Engineer: The target is a leucine-rich repeat domain-containing protein from Lachnospiraceae.

Target sequence: MSDQLNEIGDRAFFGCGSLDLLIIPDSVTKIGQDAFTGTNKQFIIQCSFGSYAEEYARKNKIKYQLV

Starting nanobody, numbered sequentially: EVQLQASGGGLVQAGGSLRLSCAASGRTYSIFRMAWFRQAPGKEREFVTAIDWIDGDTSYTDSVKGRFTISRDNAKNTVYLEMNSLKPEDTAVYYCATSRTYDPDTSELGLSYAYWGQGTQVTVSS

Backbone model:
């Protein structure tokens, strides 16, 4: 496996009701099934313009903020 | 953090055309979406049009569809509003605004627009 974070696994943040914000780095190019299912309603992803995380959040209707 | 400079307003006859510009400076890498709003005397500010920075998708309020066109120049961090077939009802102060936040519940309501330019007056005479 890579020593660098390149993906977020299936259900990685499943049910994390106390997670309000996650910064997803540009190195992440895959996000697994249900990775953010059950997070609280104020949860927001912070990501870079044009990143995989931005595309993922937009397609999955997850709130995100460009940083 | 982001500064916006709107320009290009003026007086024009009904049926005429104007082009507005909104130039962004500062932390422009955080721009998700740029939009134009307008406010006529005695009315609330209303959404006119917006463009996404990533894919260039546009949206327009119904009263301007087919007459107004928003475009962007990412190299200059500038959006343009081409206004054609202008009507007296288009008379307003036009404001540009930017958002760095995508919120699927509130994208067109102005709640996500954190940075606003000073307005530019557009007056359409009959």
């Amino acid at each position: 496996m890579s020593d660098q974070l390149n993906e977020i696994g299936d259900r990685a943040f499943f049910g994390c009701g106390s997670l309000d914000l996650l910064i997803i780095p540009d190195s992440v190019t895959k996000i697994g099934q249900d990775a953010f299912t059950g997070t609280n309603k104020q949860f927001i992803i912070q990501c870079s313009f044009g990143s995989y995380a931005e595309e993922y959040a937009r397609k999955n209707k997850i709130k995100y903020q460009l940083v | 953090e982001v500064q916006l400079q709107a320009s290009g307003g003026g007086l024009v006859q009904a049926g005429g055309s104007l082009r507005l510009s909104c130039a962004a400076s500062g932390r422009t890498y955080s721009i998700f979406r740029m939009a134009w709003f307008r406010q006529a005397p005695g009315k609330e500010r209303e959404f006119v049009t917006a463009i996404d920075w990533i894919d260039g998708d546009t949206s327009y309020t119904d009263s301007v569809k087919g007459r107004f066109t928003i475009s962007r120049d990412n190299a200059k961090n500038t959006v343009y509003l081409e206004m054609n077939s202008l009507k007296p009802e288009d008379t307003a102060v036009y404001y540009c605004a930017t958002s760095r936040t995508y919120d699927p519940d509130t994208s067109e309501l102005g709640l996500s627009y954190a940075y606003w330019g000073q307005g530019t007056q557009v007056t359409v005479s009959s």

All structures and binding outcomes here are predictions, with no measurements behind them.

Would one expect the binder swap Tyr102Leu, in CDR3, to weaken binding?

Analyst: Yes, weaker binding is predicted. Tyr102 rests against the target's Lys61, Ile62 and Tyr64, and its backbone hydrogen-bonds to that of Tyr64. The leucine candidate has no reliable pose, so poorer packing is only an inference. The starting sequence remains the working design.

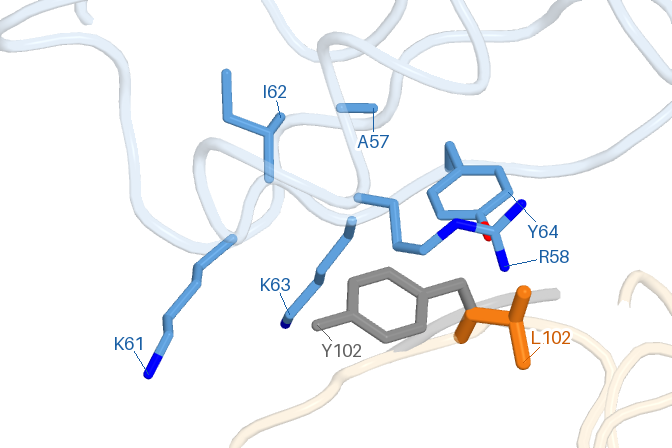
Tyr102Leu, with the old side chain gray, the new one orange, and target residues including Lys61, Ile62 and Tyr64 blue. Throughout, dashed lines are the polar contacts of just the one model drawn; the text goes by what most predictions agree on, which may be fewer bonds.

Engineer: Would Tyr102His hurt how the binder sticks?

Analyst: No, it is predicted to have little effect. Histidine keeps the backbone bond and packing with target Tyr64, though it loses Lys61 and Ile62. A flat ring against Tyr64 may supply much of what is needed. With no gain, tyrosine stays.

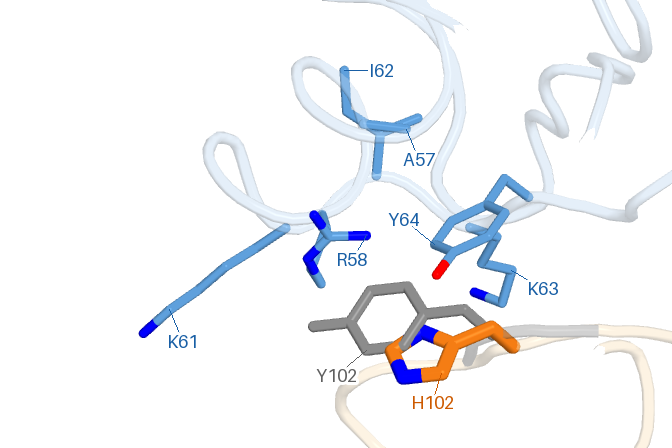
Tyr102His beside target Lys61, Ile62 and Tyr64.

Engineer: Following Tyr102Ser, how does the candidate compare with the working design?

Analyst: It is predicted to bind worse. No dependable pose emerges, but serine is probably too small to cover the surface that tyrosine does.

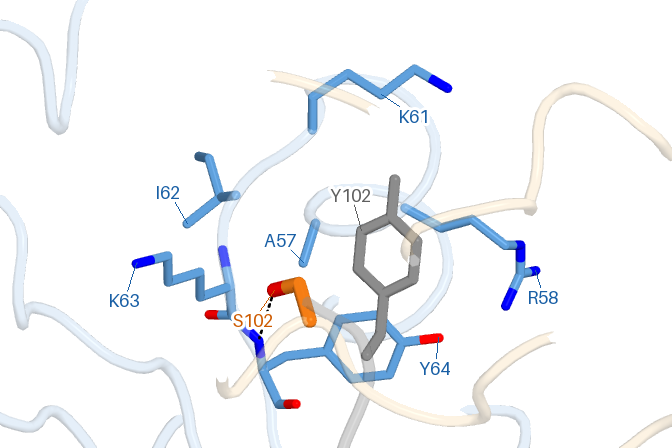
Tyr102Ser beside target Lys61, Ile62 and Tyr64.

Engineer: Does Tyr102Ile bring stronger predicted binding?

Analyst: No, predicted binding weakens, and the binder's placement is uncertain. Together with leucine, this suggests that hydrophobicity alone cannot replace the ring against target Tyr64.

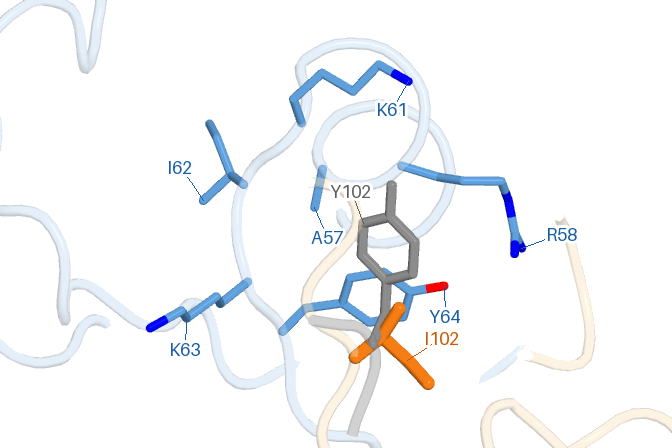
Tyr102Ile near target Ile62, Lys63 and Tyr64.

Engineer: Is weaker binding expected from Tyr29Trp, Ser30Asn and Phe32Tyr in CDR1, together with Tyr102His?

Analyst: Yes, weaker binding is predicted. Beforehand, binder Tyr29 only grazes target Phe49 and Ser30 grazes Leu66, while Phe32 sits against the target's Tyr64 and Leu66. The new contacts are unresolved. Since histidine alone is tolerated, suspicion falls on the CDR1 swaps or the combination, but on no single swap.

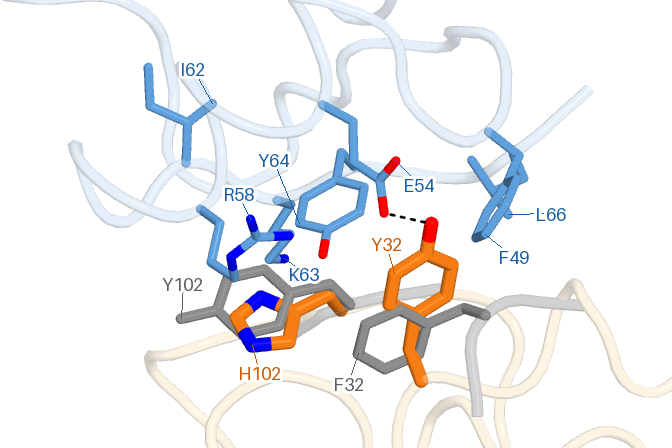
Tyr102His and Phe32Tyr with target Phe49, Tyr64 and Leu66.

Engineer: Would Tyr102Met hurt binding?

Analyst: Yes, it's predicted to hurt. There is no trustworthy pose to inspect, but a flexible chain may be a poor substitute for a rigid ring along target Lys61, Ile62 and Tyr64.

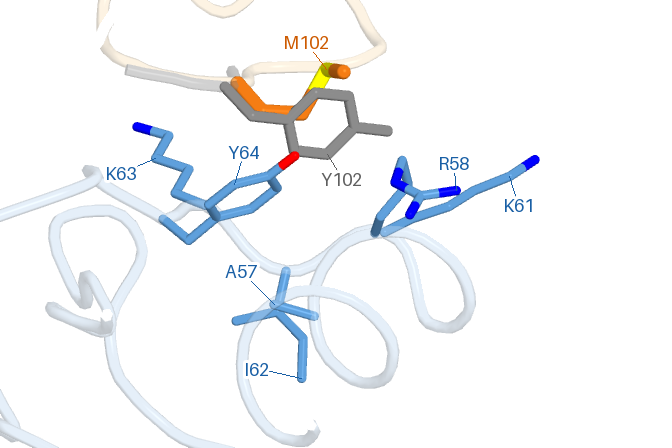
Tyr102Met beside target Lys61, Ile62 and Tyr64.

Engineer: How does the binder compare after Tyr29Phe, Asp52Glu, Arg100Lys and Tyr102Phe?

Analyst: It is expected to bind worse. In the working design, Asp52 in CDR2 forms a salt bridge with target Arg58, while Arg100 in CDR3 lies against target Gln65 and bonds backbone to backbone with Leu66. Each swap is conservative, yet they alter reach or hydrogen-bonding groups. Without a settled pose or separate swaps, the cause stays open.

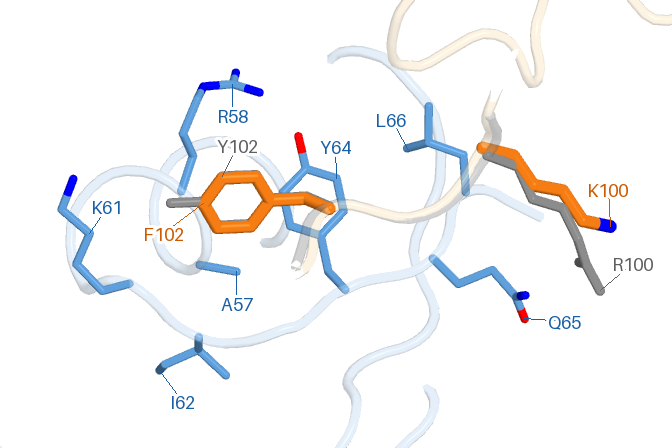
Tyr102Phe and Arg100Lys with target Tyr64, Gln65 and Leu66.

Engineer: Does Tyr102Glu strengthen binding?

Analyst: No, modelled binding weakens, with no clear pose. The target's Lys61 and Lys63 might seem to invite an acid, but any attraction apparently fails to repay the loss of ring packing.

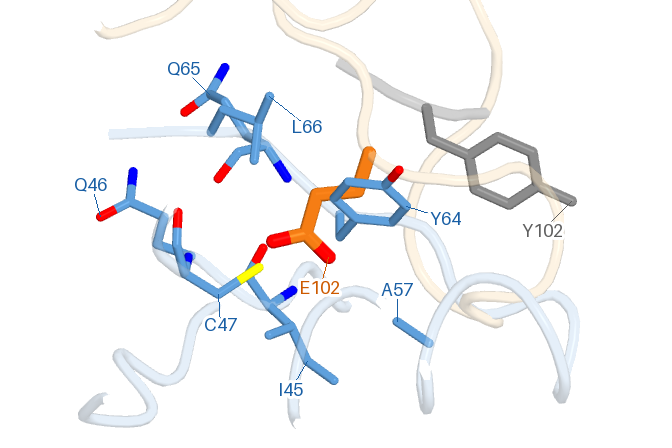
Tyr102Glu laid onto the earlier design's pose, with target Tyr64, Gln65 and Leu66.

Engineer: Would one expect Ser30Met to bind less well than the working design?

Analyst: No, one would expect better binding. Serine hardly reaches target Leu66, whereas methionine settles against Val67. The longer nonpolar side chain plausibly picks up hydrophobic surface at the end of the target sequence. Met30 joins the working design.

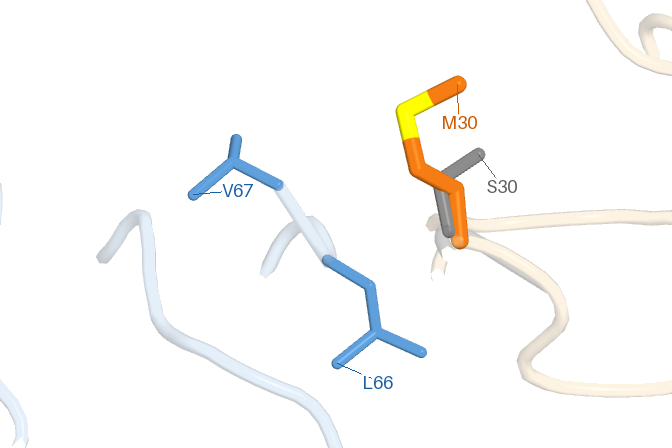
Ser30Met beside target Leu66 and Val67.

Engineer: Would Tyr102Asn hurt how that design sticks?

Analyst: Yes, it's predicted to hurt badly. The complex cannot be placed reliably. Asparagine shares some of histidine's hydrogen-bonding ability, so histidine's tolerance here may owe more to its ring than to its polarity.

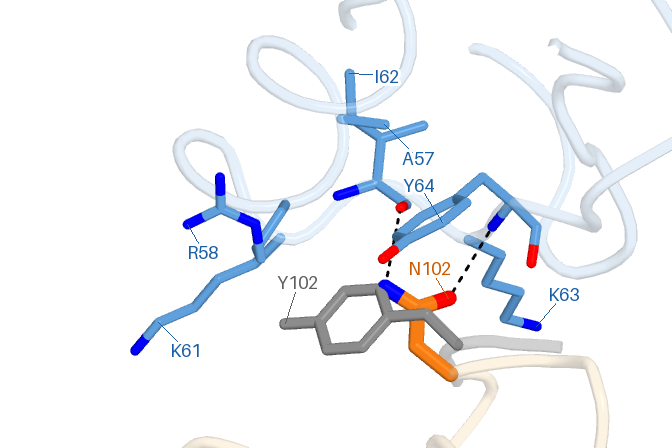
Tyr102Asn beside target Lys61, Ile62 and Tyr64.

Engineer: Following Pro104Met in CDR3, how does binding compare?

Analyst: It is predicted to be worse. Proline nestles against target Lys61, Ile62 and Lys63, while methionine's contacts are uncertain. Proline also restricts the backbone, so it may hold the loop in a useful shape.

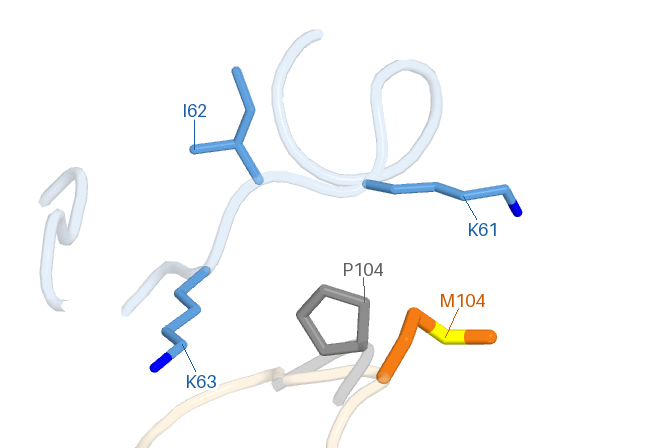
Pro104Met beside target Lys61, Ile62 and Lys63.

Engineer: Does Phe32Leu bring stronger predicted binding?

Analyst: Yes, much stronger binding is predicted. Leucine keeps the packing against target Tyr64 and Leu66 but gives up Arg58. Its neighbours shift too: binder Tyr29 moves from target Val67 to Phe49, Met30 gains target Leu66, Ile54 moves from target Phe49 to Arg58, and Trp53 leaves Phe49. The smaller side chain may let CDR1 and CDR2 seat better. Leu32 is carried forward with Met30.

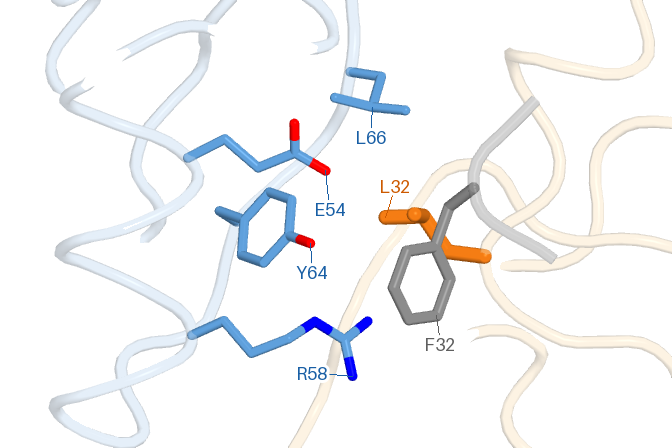
Phe32Leu among target Glu54, Arg58, Tyr64 and Leu66.

Engineer: Is weaker binding expected with Arg100Leu?

Analyst: Yes, weaker binding is predicted. The backbone pairing with target Leu66 survives, but a further hydrogen bond to that residue's backbone goes, along with packing against Gln65. Leucine's side chain cannot donate a hydrogen bond, which may explain the loss.

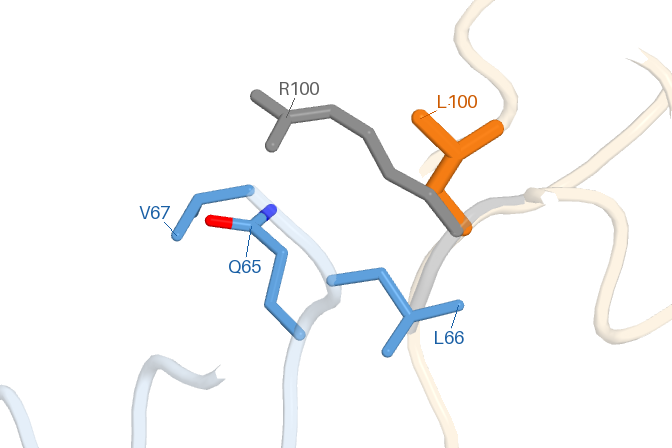
Arg100Leu beside target Gln65, Leu66 and Val67.

Engineer: Would Leu32Met hurt binding?

Analyst: Yes, the predicted loss is large. Methionine touches the same target residues, Tyr64 and Leu66, so the contacts don't explain it. Leucine's compact, branched shape may fit better than either a flexible chain or phenylalanine's ring.

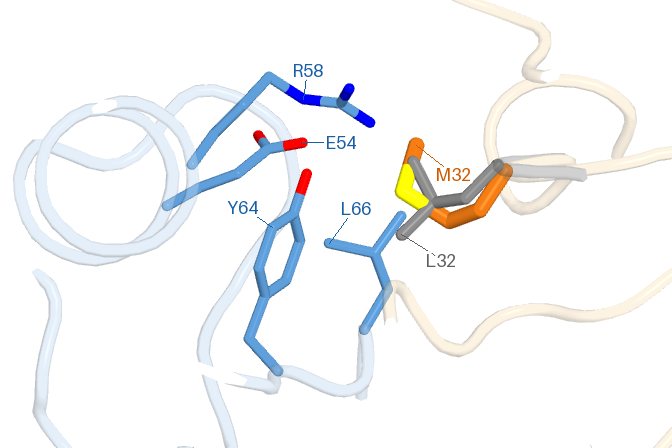
Leu32Met beside target Tyr64 and Leu66.

Engineer: How does a candidate with Tyr29Phe, Arg100Lys, Tyr102Ser and Asp105Ser compare?

Analyst: Its computed binding is far worse, and its pose is unresolved. In the working design, Tyr29 meets target Phe49, Arg100 bonds to Leu66, and Tyr102 spans Arg58, Lys61, Ile62 and Tyr64; binder Asp105 has no lasting contact. Tyr102Ser is a suspect because it hurts the starting design by itself, but the others may contribute.

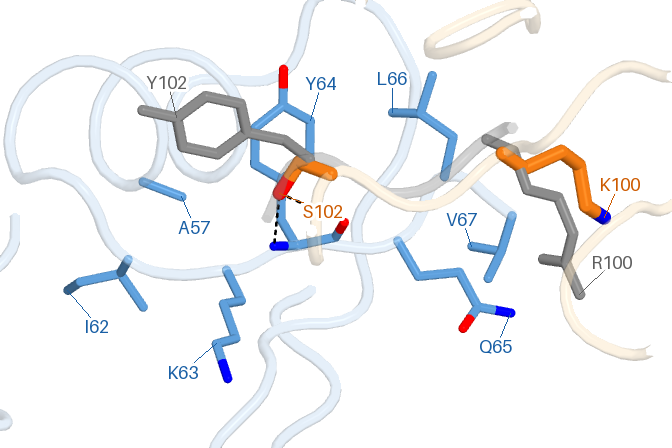
Tyr102Ser and Arg100Lys with target Ile62, Tyr64, Gln65 and Leu66.

Engineer: Does Tyr102Val improve on the working design?

Analyst: No, predicted binding weakens sharply. Valine keeps the backbone bond and packing with target Tyr64 but loses Arg58, Lys61 and Ile62. Binder Tyr29 also leaves target Phe49, while Arg100 gains a hydrogen bond to Gln65. Histidine keeps similar contacts without a penalty in the starting design, so shape probably matters beyond simply touching Tyr64.

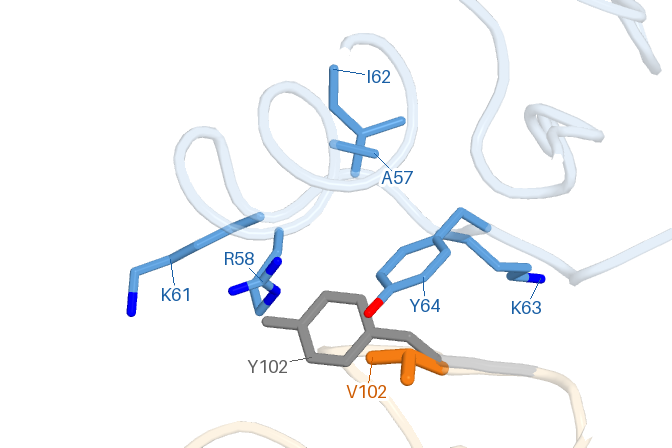
Tyr102Val among target Arg58, Lys61, Ile62 and Tyr64.

Engineer: Would one expect Asp52Tyr to bind less well?

Analyst: Yes, far weaker binding is expected. The salt bridge with target Arg58 becomes simple packing. Binder Trp53 gains target Phe49 and Ile54 gains Glu54 and Glu55, but Tyr29 loses Phe49 and Met30 loses Leu66 and Val67. Both the missing charge and the disturbed CDR1 contacts probably count.

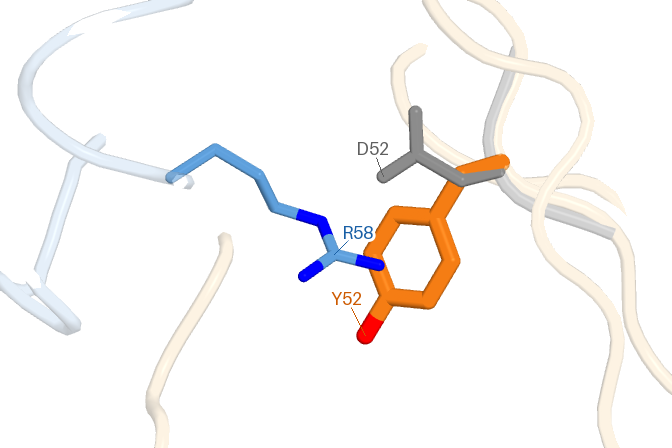
Asp52Tyr beside target Arg58, with the old binder laid onto the new pose.

Engineer: Would Arg100Asn, Thr101Ile, Asp103Asn and Leu111Arg, all in CDR3, hurt binding together?

Analyst: No, they're predicted to help. Asn100 loses the packing against target Gln65 but, unlike leucine, preserves the hydrogen bonding to Leu66 in full. Ile101 trades threonine's hydrogen bond with Gln65 for packing against target Ile44, Lys63 and Gln65. Asn103 still touches Lys63 without the salt bridge, and binder position 111 makes no stable contact either way. The added packing may outweigh the lost polar bonds, though no swap can be credited alone. All four enter the working design.

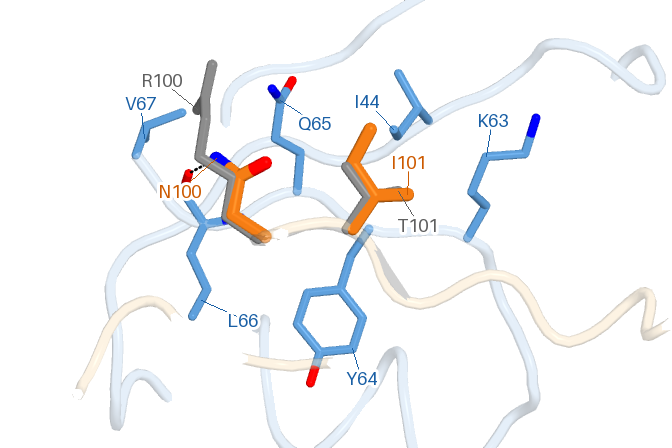
Arg100Asn and Thr101Ile with target Ile44, Lys63, Gln65 and Leu66.

Engineer: Following Ile54Trp in CDR2, how does the binder compare?

Analyst: It is predicted to bind comparably. Either side chain leans on target Arg58, and the larger ring finds no new partner. Ile54 stays.

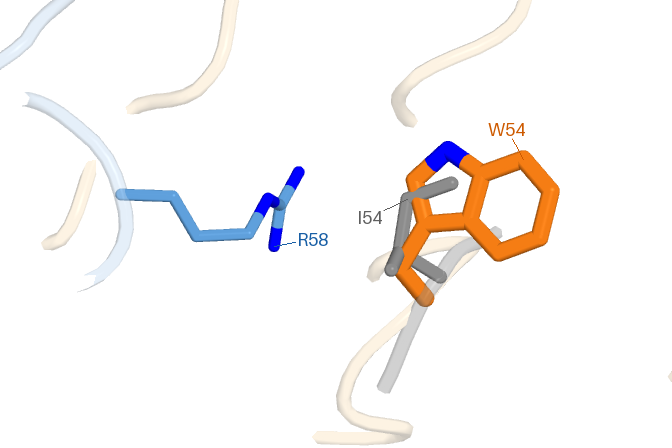
Ile54Trp beside target Arg58.

Engineer: Which design comes out best overall?

Analyst: The one carrying Ser30Met, Phe32Leu, Arg100Asn, Thr101Ile, Asp103Asn and Leu111Arg. It is predicted to bind far better than the start, and its interface is modelled with confidence.

Final sequence: EVQLQASGGGLVQAGGSLRLSCAASGRTYMILRMAWFRQAPGKEREFVTAIDWIDGDTSYTDSVKGRFTISRDNAKNTVYLEMNSLKPEDTAVYYCATSNIYNPDTSELGRSYAYWGQGTQVTVSS

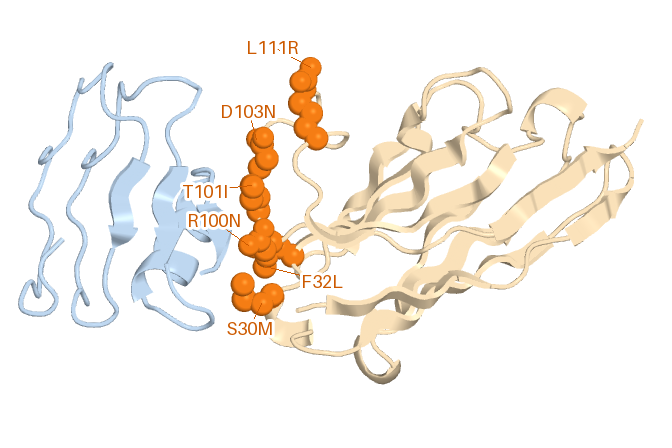
The whole final complex, with the target pale blue, the binder pale orange and side chains that differ from the start as orange spheres.

Engineer: What does this target want from a binder?

Analyst: The predictions favor a CDR3 that runs along the target from Lys61 to Leu66, with binder positions 100 and 102 pairing with its backbone. They favor tyrosine at 102, with histidine tolerated, proline at 104, and a hydrogen-bond donor such as asparagine or arginine at 100. Ile101 and Asn103 fit too, though their support comes only from a combined change.

In CDR1, they favor leucine at 32 against target Tyr64 and Leu66, and methionine's nonpolar reach at 30 toward Leu66 and Val67, with binder Tyr29 resting on target Phe49. In CDR2, they favor aspartate at 52 facing target Arg58, which also forms a salt bridge with binder Asp55 in the final model. Extra bulk at binder position 54 brings no evident benefit.

They argue against ringless replacements at 102, methionine at 32 or 104, leucine at 100 and tyrosine at 52. Similar chemistry is no guarantee: at position 32, three hydrophobic side chains touch the same patch, yet leucine is predicted to bind far better than the other two.